Mutating an antibody Fv against a UPF0058 family protein from Haloarculaceae

Target, possibly one domain of the protein: MRKQELIHIHSLLVVTRQHLAEQADIEIPADAFDGYDDSGIGPTAIAERKDAHKAAVHQLLDGFQTTLNTHKKSADALTPSSESVDASPAQSS

Starting Fv, with each chain numbered sequentially: VH: QVQLQESGAEVMKPGASVKISCKATGYTFTDNEMEWVKQRPGHGLEWIGEIDPEYGETYYNEKFKGKATFTADTSSNTAYMQLSSLTSEDSAVYYCARVEYLVMYWGQGTTLTVSS VL: DIELTQSPATLSVTPGDSVSLSCRASQSVNRILHWYQQKSHESPRLLIKYAKTLESGIPSRFSGSGSGTDFTLSINSVETEDFGMYFCQQMYFYPPTFGGGTKLEIK

This is the structural model for those sequences.
Amino acid sequence: MRKQELIHIHSLLVVTRQHLAEQADIEIPADAFDGYDDSGIGPTAIAERKDAHKAAVHQLLDGFQTTLNTHKKSADALTPSSESVDASPAQSS
Amino acid sequence: QVQLQESGAEVMKPGASVKISCKATGYTFTDNEMEWVKQRPGHGLEWIGEIDPEYGETYYNEKFKGKATFTADTSSNTAYMQLSSLTSEDSAVYYCARVEYLVMYWGQGTTLTVSS
Amino acid sequence: DIELTQSPATLSVTPGDSVSLSCRASQSVNRILHWYQQKSHESPRLLIKYAKTLESGIPSRFSGSGSGTDFTLSINSVETEDFGMYFCQQMYFYPPTFGGGTKLEIK
Repeated sequence: MRKQELIHIHSLLVVTRQHLAEQADIEIPADAFDGYDDSGIGPTAIAERKDAHKAAVHQLLDGFQTTLNTHKKSADALTPSSESVDASPAQSS
Repeated sequence: QVQLQESGAEVMKPGASVKISCKATGYTFTDNEMEWVKQRPGHGLEWIGEIDPEYGETYYNEKFKGKATFTADTSSNTAYMQLSSLTSEDSAVYYCARVEYLVMYWGQGTTLTVSS
Repeated sequence: DIELTQSPATLSVTPGDSVSLSCRASQSVNRILHWYQQKSHESPRLLIKYAKTLESGIPSRFSGSGSGTDFTLSINSVETEDFGMYFCQQMYFYPPTFGGGTKLEIK
């Protein structure tokens, strides 16, 4: 993947995160995107290494995975007719 | 296991050229940039430059432009660095390193000795 | 280029001592600062990545701290295998640059 293509993906994931945060039925865990936010590498960092944008994209994907796993767990906990095992912590690999 | 295997030690005369190889195994060769680093006693570690093996794109430290030339062979998963017009200042250990998420993972190094 | 200034240049200690090694950047590199150990005739070995994250397989007596311009590598209870050179390295700006190193030696 060329650097400019990767920057475009990076930008789209940032916008997607913004839209996800606006959804009333989705709660983003407080630390889900800490890896990304702490990096200081945004999509406008075009002078940075290609690998820097690759790392940023992976951090964003980890944050989305954590959010979706947490959302699925909350939805499962609202299932009316069965006792659930304790909800597993949200995880990102 | 990810491994970077560099070519063996070289002894060269001034004015010659040398080509150091770095064979990559255990990952997709075109997924990561390959870095080259020089180490001399008293001069520390110096970044020479990098190659993106997917497209053959190169970046050189200004100090090494005209000295070093990078190539990559995706059929053999091998990166190469050629050093030209050798002088005694080129005597050093040369490392290749792959970059993964802004972290360098190093080969074993190639010792180059340039003497008359 | 970003200068990384390591101090002290040499640190003489007895096994069991705890030590701290300093790395200062000439401008902020955020957390994109790594620590390597290098023993004689060996390639650099990654210890700490992203200022604070311990690399898999590295003993927990190693730890890292800092962000921006001031970084510290700490070794709690130095062991005989820990003697050697320690380098910091930034990957935030082109060109990547290395500190001059701290030599950890037996007293």

All structures here, and every gain, loss or lack of change in binding, are computed rather than measured.

1. With leucine in place of heavy Val99 and arginine in place of heavy Glu100, computed binding is tighter. Leu99 sits against target Asp51 as valine did, and position 100 still only grazes it. Heavy Leu102 gains contact with target Arg49, while heavy Glu35 loses its salt bridge there. Fuller packing or less negative charge near Asp51 may help, though neither mutation is isolated. This variant becomes the current lead.

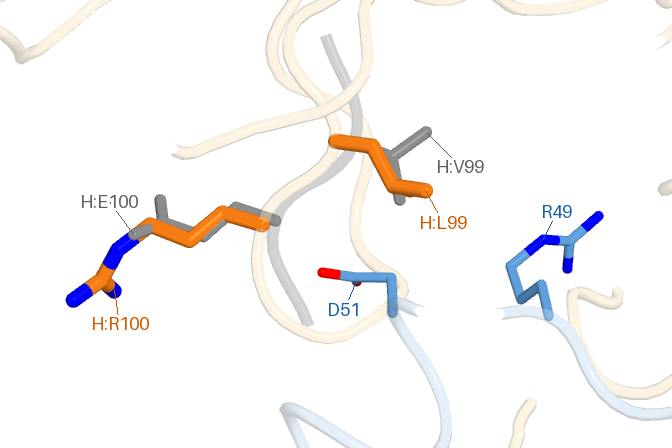
Leucine for heavy Val99 and arginine for heavy Glu100 near target Arg49 and Asp51, with old side chains gray, new ones orange and target residues blue. Each close-up shows one of several predicted models, with close polar atoms joined by dashes; the discussion ignores those that don't recur across predictions.

2. Next comes phenylalanine in place of both heavy Leu102 and light Tyr92, and the prediction is reduced binding. In heavy CDR3, Phe102 keeps the backbone hydrogen bond to target Asp51 but trades packing on Arg49 and Asp51 for Ala55; a flat ring may fit here less well. Light Phe92 still meets target Ile41, while light Ile32 loses target Ser39.

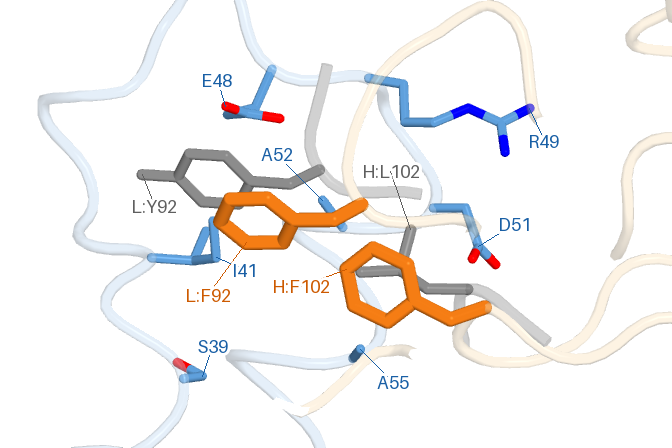
Phenylalanine for heavy Leu102 and light Tyr92, with target Ile41, Arg49, Asp51, Ala52 and Ala55.

3. Glycine in place of heavy Tyr101 and alanine in place of light Pro96 give far worse predicted binding than the current lead, with no reliable placement on the target. Tyr101 lay across the target's helical Lys54, Ala55 and His58, whereas Pro96 only brushed target Arg49. Removing the ring is the likelier cause, although both mutations could loosen their loops.

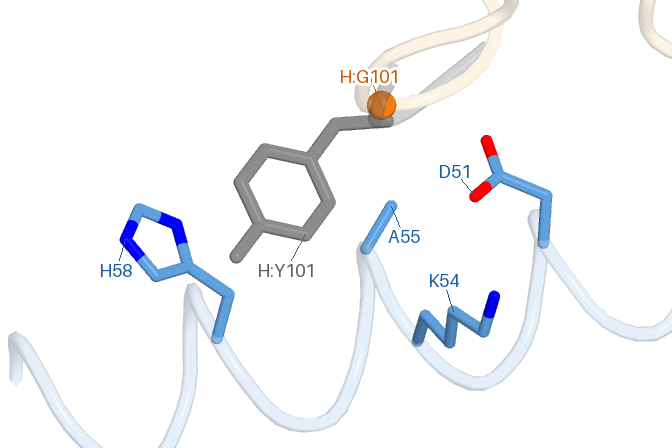
Glycine for heavy Tyr101, overlaid on the earlier pose beside target Asp51, Lys54, Ala55 and His58.

4. Tryptophan in place of light Tyr94, with valine in place of light Pro95, would seem to leave predicted affinity much higher. Tyrosine rested on target Arg49 alone. Trp94 covers Glu48 too, hydrogen-bonds to the Ala47 backbone, and bonds through its own backbone to Arg49. A broad indole with an NH donor plausibly suits this loop. Val95 makes no lasting contact but may reshape light CDR3, and light Tyr92 leaves target Ile41. Both mutations enter the current lead.

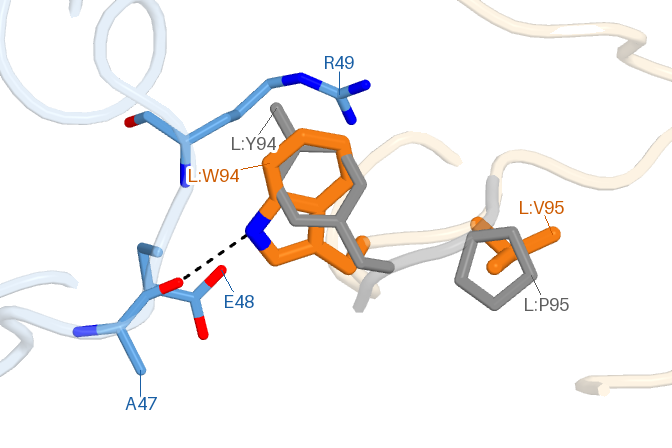
Tryptophan for light Tyr94 and valine for light Pro95, with target Ala47, Glu48 and Arg49.

5. The variant with asparagine in place of heavy Asp31 and leucine in place of heavy Glu54 probably binds far worse, the model finding no dependable pose. Glu54 paired with target Lys50 and hydrogen-bonded to the Met1 backbone, which a leucine side chain cannot do. Asp31 bonded to target Lys54 through its backbone, as asparagine still could, so suspicion falls mainly on Leu54.

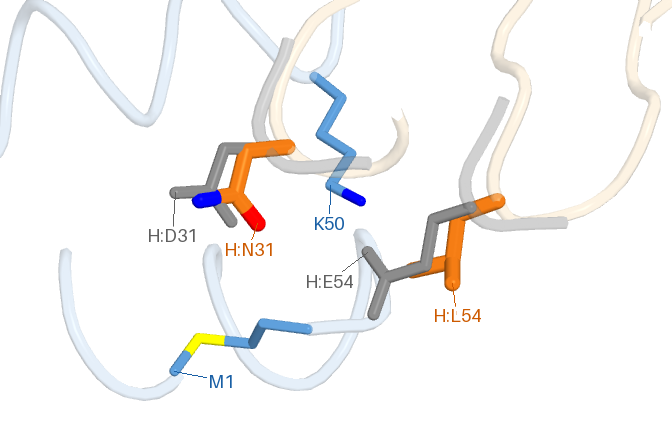
Leucine for heavy Glu54 and asparagine for heavy Asp31, with target Met1 and Lys50.

6. The variant with histidine in place of heavy Asp52 and asparagine in place of light Tyr92 is predicted to bind far worse. The salt bridge from heavy CDR2 to target Lys50 gives way to simple packing, as expected of a mostly neutral histidine. Position 92 is marginal before and after. Heavy Tyr55 also loses packing on target Met1, and light Ile32 on target Ser39 and Ile41.

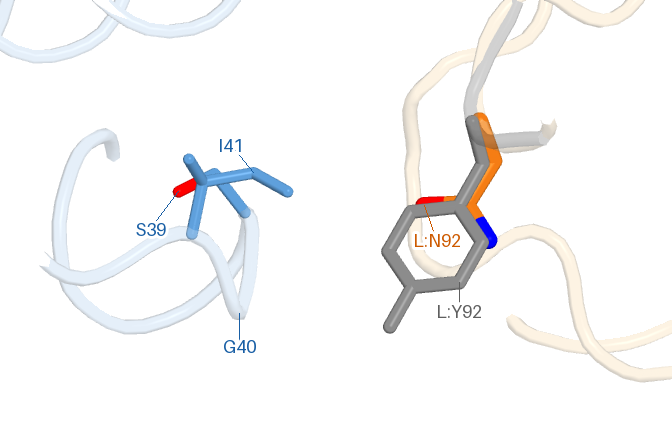
Asparagine for light Tyr92, beside target Ser39, Gly40 and Ile41.

7. For serine in place of heavy Glu50 and tyrosine in place of light Arg31, computed binding is weaker. Each removes a salt bridge: Ser50 scarcely reaches target Arg49, and Tyr31 lies against target Asp38 without a complementary charge. Heavy Glu33 also loses its bridge to target Lys54, and heavy Leu102 slips off Arg49. Contact alone apparently cannot replace charge pairing.

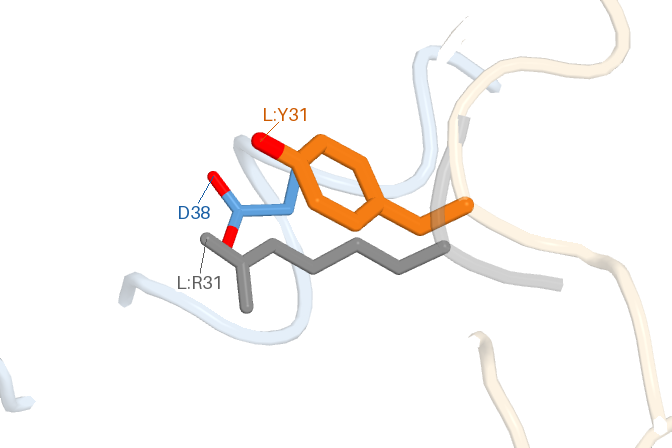
Tyrosine for light Arg31, beside target Asp38.

8. Here histidine goes in place of heavy Leu99 and alanine in place of light Trp94, and the prediction is sharply reduced binding, with no trustworthy pose. A methyl group cannot reproduce the indole's coverage of target Ala47 to Arg49. Histidine meanwhile puts a polar ring where leucine packed on target Asp51. Either could be responsible.

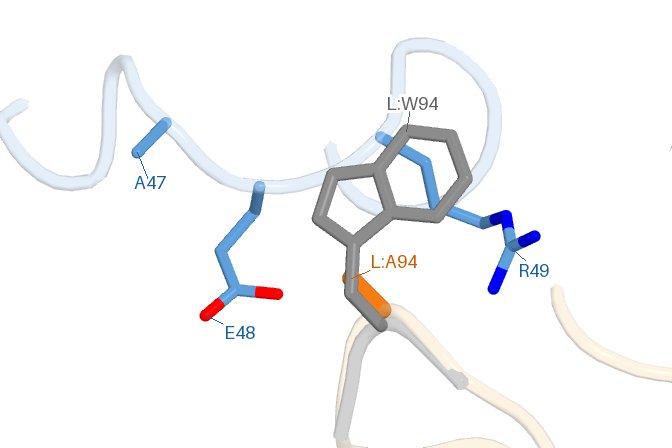
Alanine for light Trp94, overlaid on the earlier pose beside target Ala47, Glu48 and Arg49.

9. Lysine in place of heavy Glu33 and serine in place of heavy Leu99 come out far worse than the current lead in the prediction, and the complex has no settled arrangement. Glu33 sits uncomfortably near target Asp51, but it also pairs with target Lys54. Reversing its charge would swap that attraction for repulsion, while the small serine would give up leucine's packing.

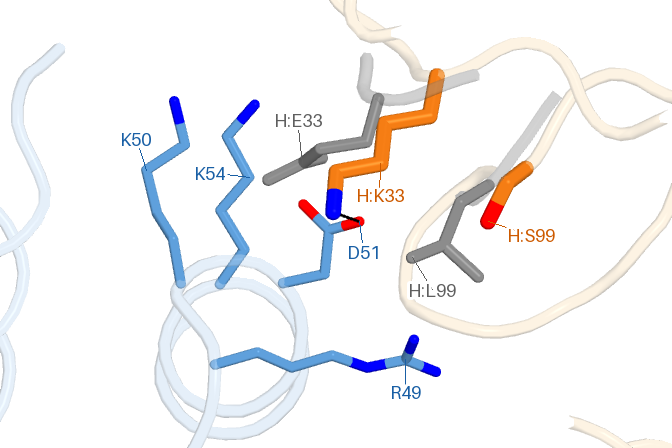
Lysine for heavy Glu33 and serine for heavy Leu99, with target Arg49, Lys50, Asp51 and Lys54.

10. Serine in place of light Asn30, with aspartate in place of light Trp94, appears to leave predicted affinity lower. Ser30 loses packing on target Ser39 but keeps the hydrogen bond to its backbone and adds one to that of Asp38. Asp94 retains only the backbone bond to target Arg49 and forms no salt bridge, suggesting that coverage counts for more than charge here.

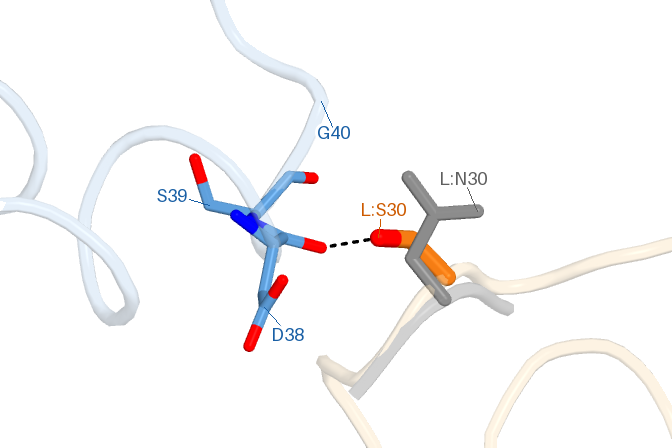
Serine for light Asn30, beside target Asp38, Ser39 and Gly40.

11. The variant with histidine in place of heavy Asp52 and glycine in place of light Pro96 is likely, by prediction, to bind far worse, and cannot be docked with confidence. Histidine again removes the carboxylate that paired with target Lys50. Its recurrence points toward Asp52, though replacing proline with flexible glycine near target Arg49 may add to the damage.

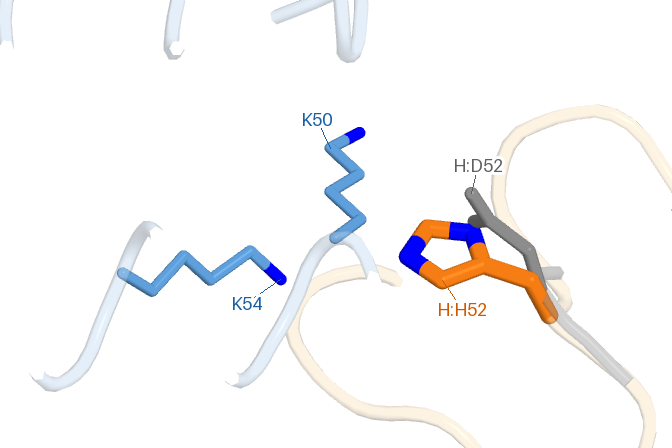
Histidine for heavy Asp52, near target Lys50 and Lys54.

12. The variant with tyrosine in place of heavy Glu33 and lysine in place of heavy Arg100 is modelled to bind far worse. Tyr33 packs on target Lys50 and removes the repulsion with Asp51, but forfeits the Lys54 salt bridge, which seems the more valuable. Lys100 stays peripheral. Light Pro96 gains target Arg49 as heavy Leu102 loses it, and light Trp94 drops its bond to target Ala47.

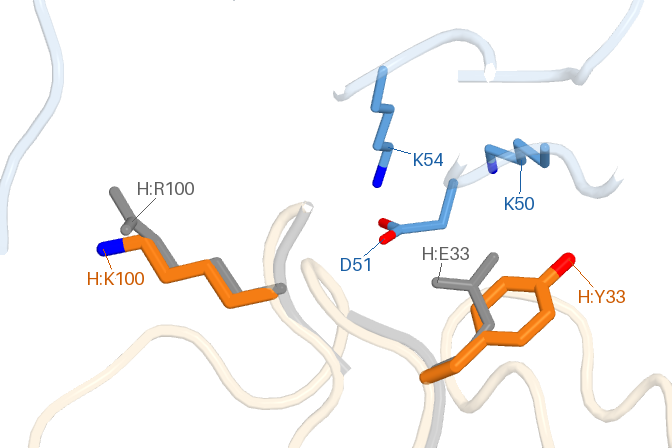
Tyrosine for heavy Glu33 and lysine for heavy Arg100, with target Lys50, Asp51 and Lys54.

13. With lysine in place of light Arg31 and arginine in place of light Trp94, computed binding is weaker. Lys31 preserves the packing and salt bridge with target Asp38, although light Asn30 stops packing on target Ser39. Arg94 still contacts target Arg49, but brings like charges together and gives up Ala47 and Glu48, so it is the more plausible source of the loss.

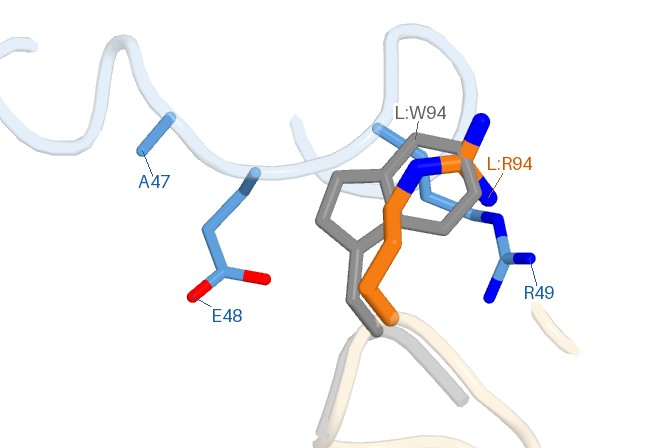
Arginine for light Trp94, beside target Ala47, Glu48 and Arg49.

14. Next is glutamate in place of heavy Asp31 and arginine in place of light Tyr92, and the prediction is enhanced binding. Glu31 keeps the same backbone bond to target Lys54. Tyr92 only skimmed the target surface, whereas Arg92 forms a salt bridge with target Glu48. That pairing probably outweighs light Asn30's lost hydrogen bond to target Ser39. The current lead takes on both mutations.

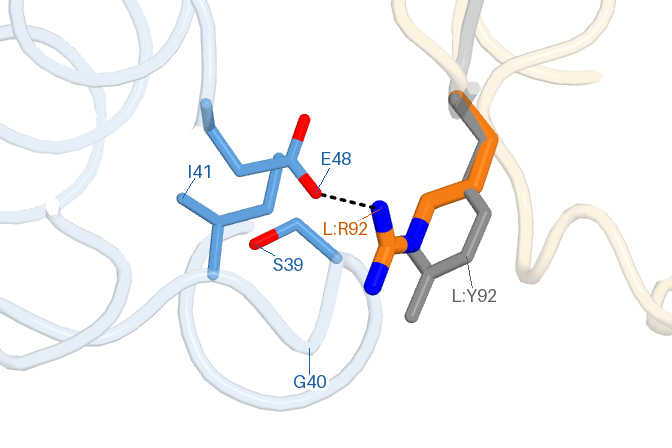
Arginine for light Tyr92, with target Ser39, Gly40, Ile41 and Glu48.

15. Histidine in place of heavy Tyr101 and isoleucine in place of light Arg92 are predicted to be worse than the current lead. His101 retains the backbone bond to target Asp51 and the packing on Lys54, Ala55 and His58. Ile92 cannot pair with target Glu48, and light Asn30 recovering its bond to target Ser39 evidently does not compensate. This supports a role for Arg92, without clearing the smaller ring at 101.

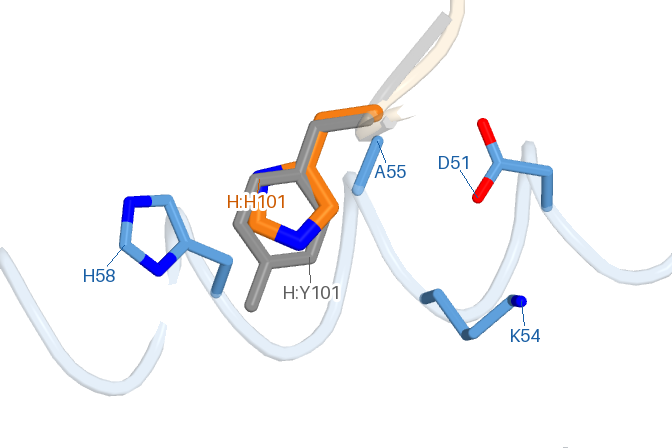
Histidine for heavy Tyr101, with target Asp51, Lys54, Ala55 and His58.

16. Valine in place of heavy Asn32 and phenylalanine in place of heavy Leu102 would seem to leave predicted affinity much lower, with no credible pose. Leu102 nestled among target Arg49, Asp51, Ala52 and Ala55, and a ring may again fit poorly. Asn32 hardly reached target Lys54, so the contacts do not explain why the drop exceeds that of the earlier Phe102 variant.

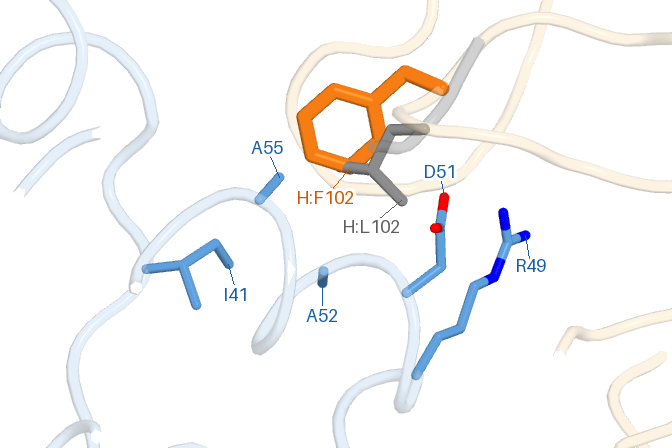
Phenylalanine for heavy Leu102, with target Ile41, Arg49, Asp51, Ala52 and Ala55.

17. The variant with glutamate in place of heavy Asp52 and isoleucine in place of heavy Leu102 probably binds far worse, according to the model. Despite keeping its charge, Glu52 no longer bridges to target Lys50, and heavy Glu54 loses its bridge too. Ile102 holds target Asp51 and Ala52 but not Arg49 or Ala55. Light Asn30 regains its bond to target Ser39. Side-chain length and branching appear to matter even in conservative mutations.

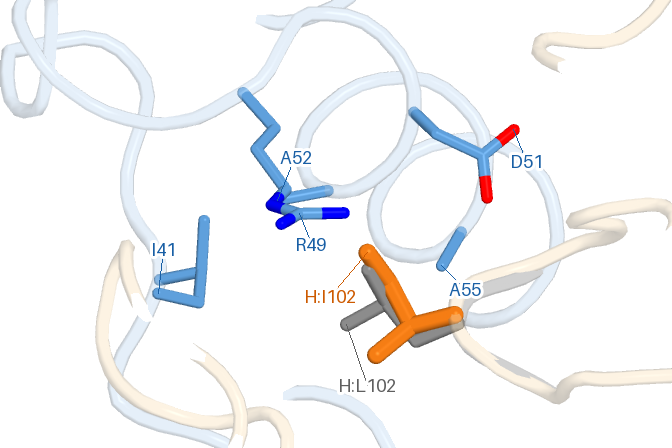
Isoleucine for heavy Leu102, with target Ile41, Arg49, Asp51, Ala52 and Ala55.

Variant 14 is the best overall and is predicted to bind far better than the starting Fv, with a confidently modelled interface. It carries heavy Glu31, Leu99 and Arg100, and light Arg92, Trp94 and Val95.

Its sequence: VH: QVQLQESGAEVMKPGASVKISCKATGYTFTENEMEWVKQRPGHGLEWIGEIDPEYGETYYNEKFKGKATFTADTSSNTAYMQLSSLTSEDSAVYYCARLRYLVMYWGQGTTLTVSS VL: DIELTQSPATLSVTPGDSVSLSCRASQSVNRILHWYQQKSHESPRLLIKYAKTLESGIPSRFSGSGSGTDFTLSINSVETEDFGMYFCQQMRFWVPTFGGGTKLEIK

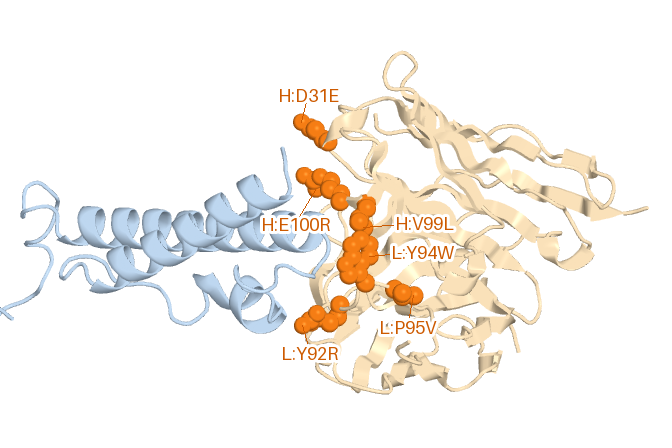
The whole final complex, target pale blue and Fv pale orange, with side chains that differ from the start as orange spheres.

Mutations always came in pairs, so the preferences at single positions are inferences. The predictions favor acidic heavy-chain residues facing the target's basic ones: Glu50 for Arg49, Asp52 and Glu54 for Lys50, and Glu33 for Lys54. Heavy Tyr55 and Glu57, never varied, hold the target's N-terminal Met1 and Arg2. The light chain supplies the opposite charge, with a basic residue at 31 for target Asp38 and arginine at 92 for target Glu48.

For packing, the predictions favor tryptophan at light 94 over the target's Ala47 to Arg49 loop, leucine at heavy 99 and 102 around target Arg49 and Asp51, and a ring, preferably tyrosine, at heavy 101 along the target helix. They argue against neutralizing or reversing the paired charges, lengthening heavy Asp52, putting small or charged side chains at light 94, and reshaping heavy Leu102 to phenylalanine or isoleucine.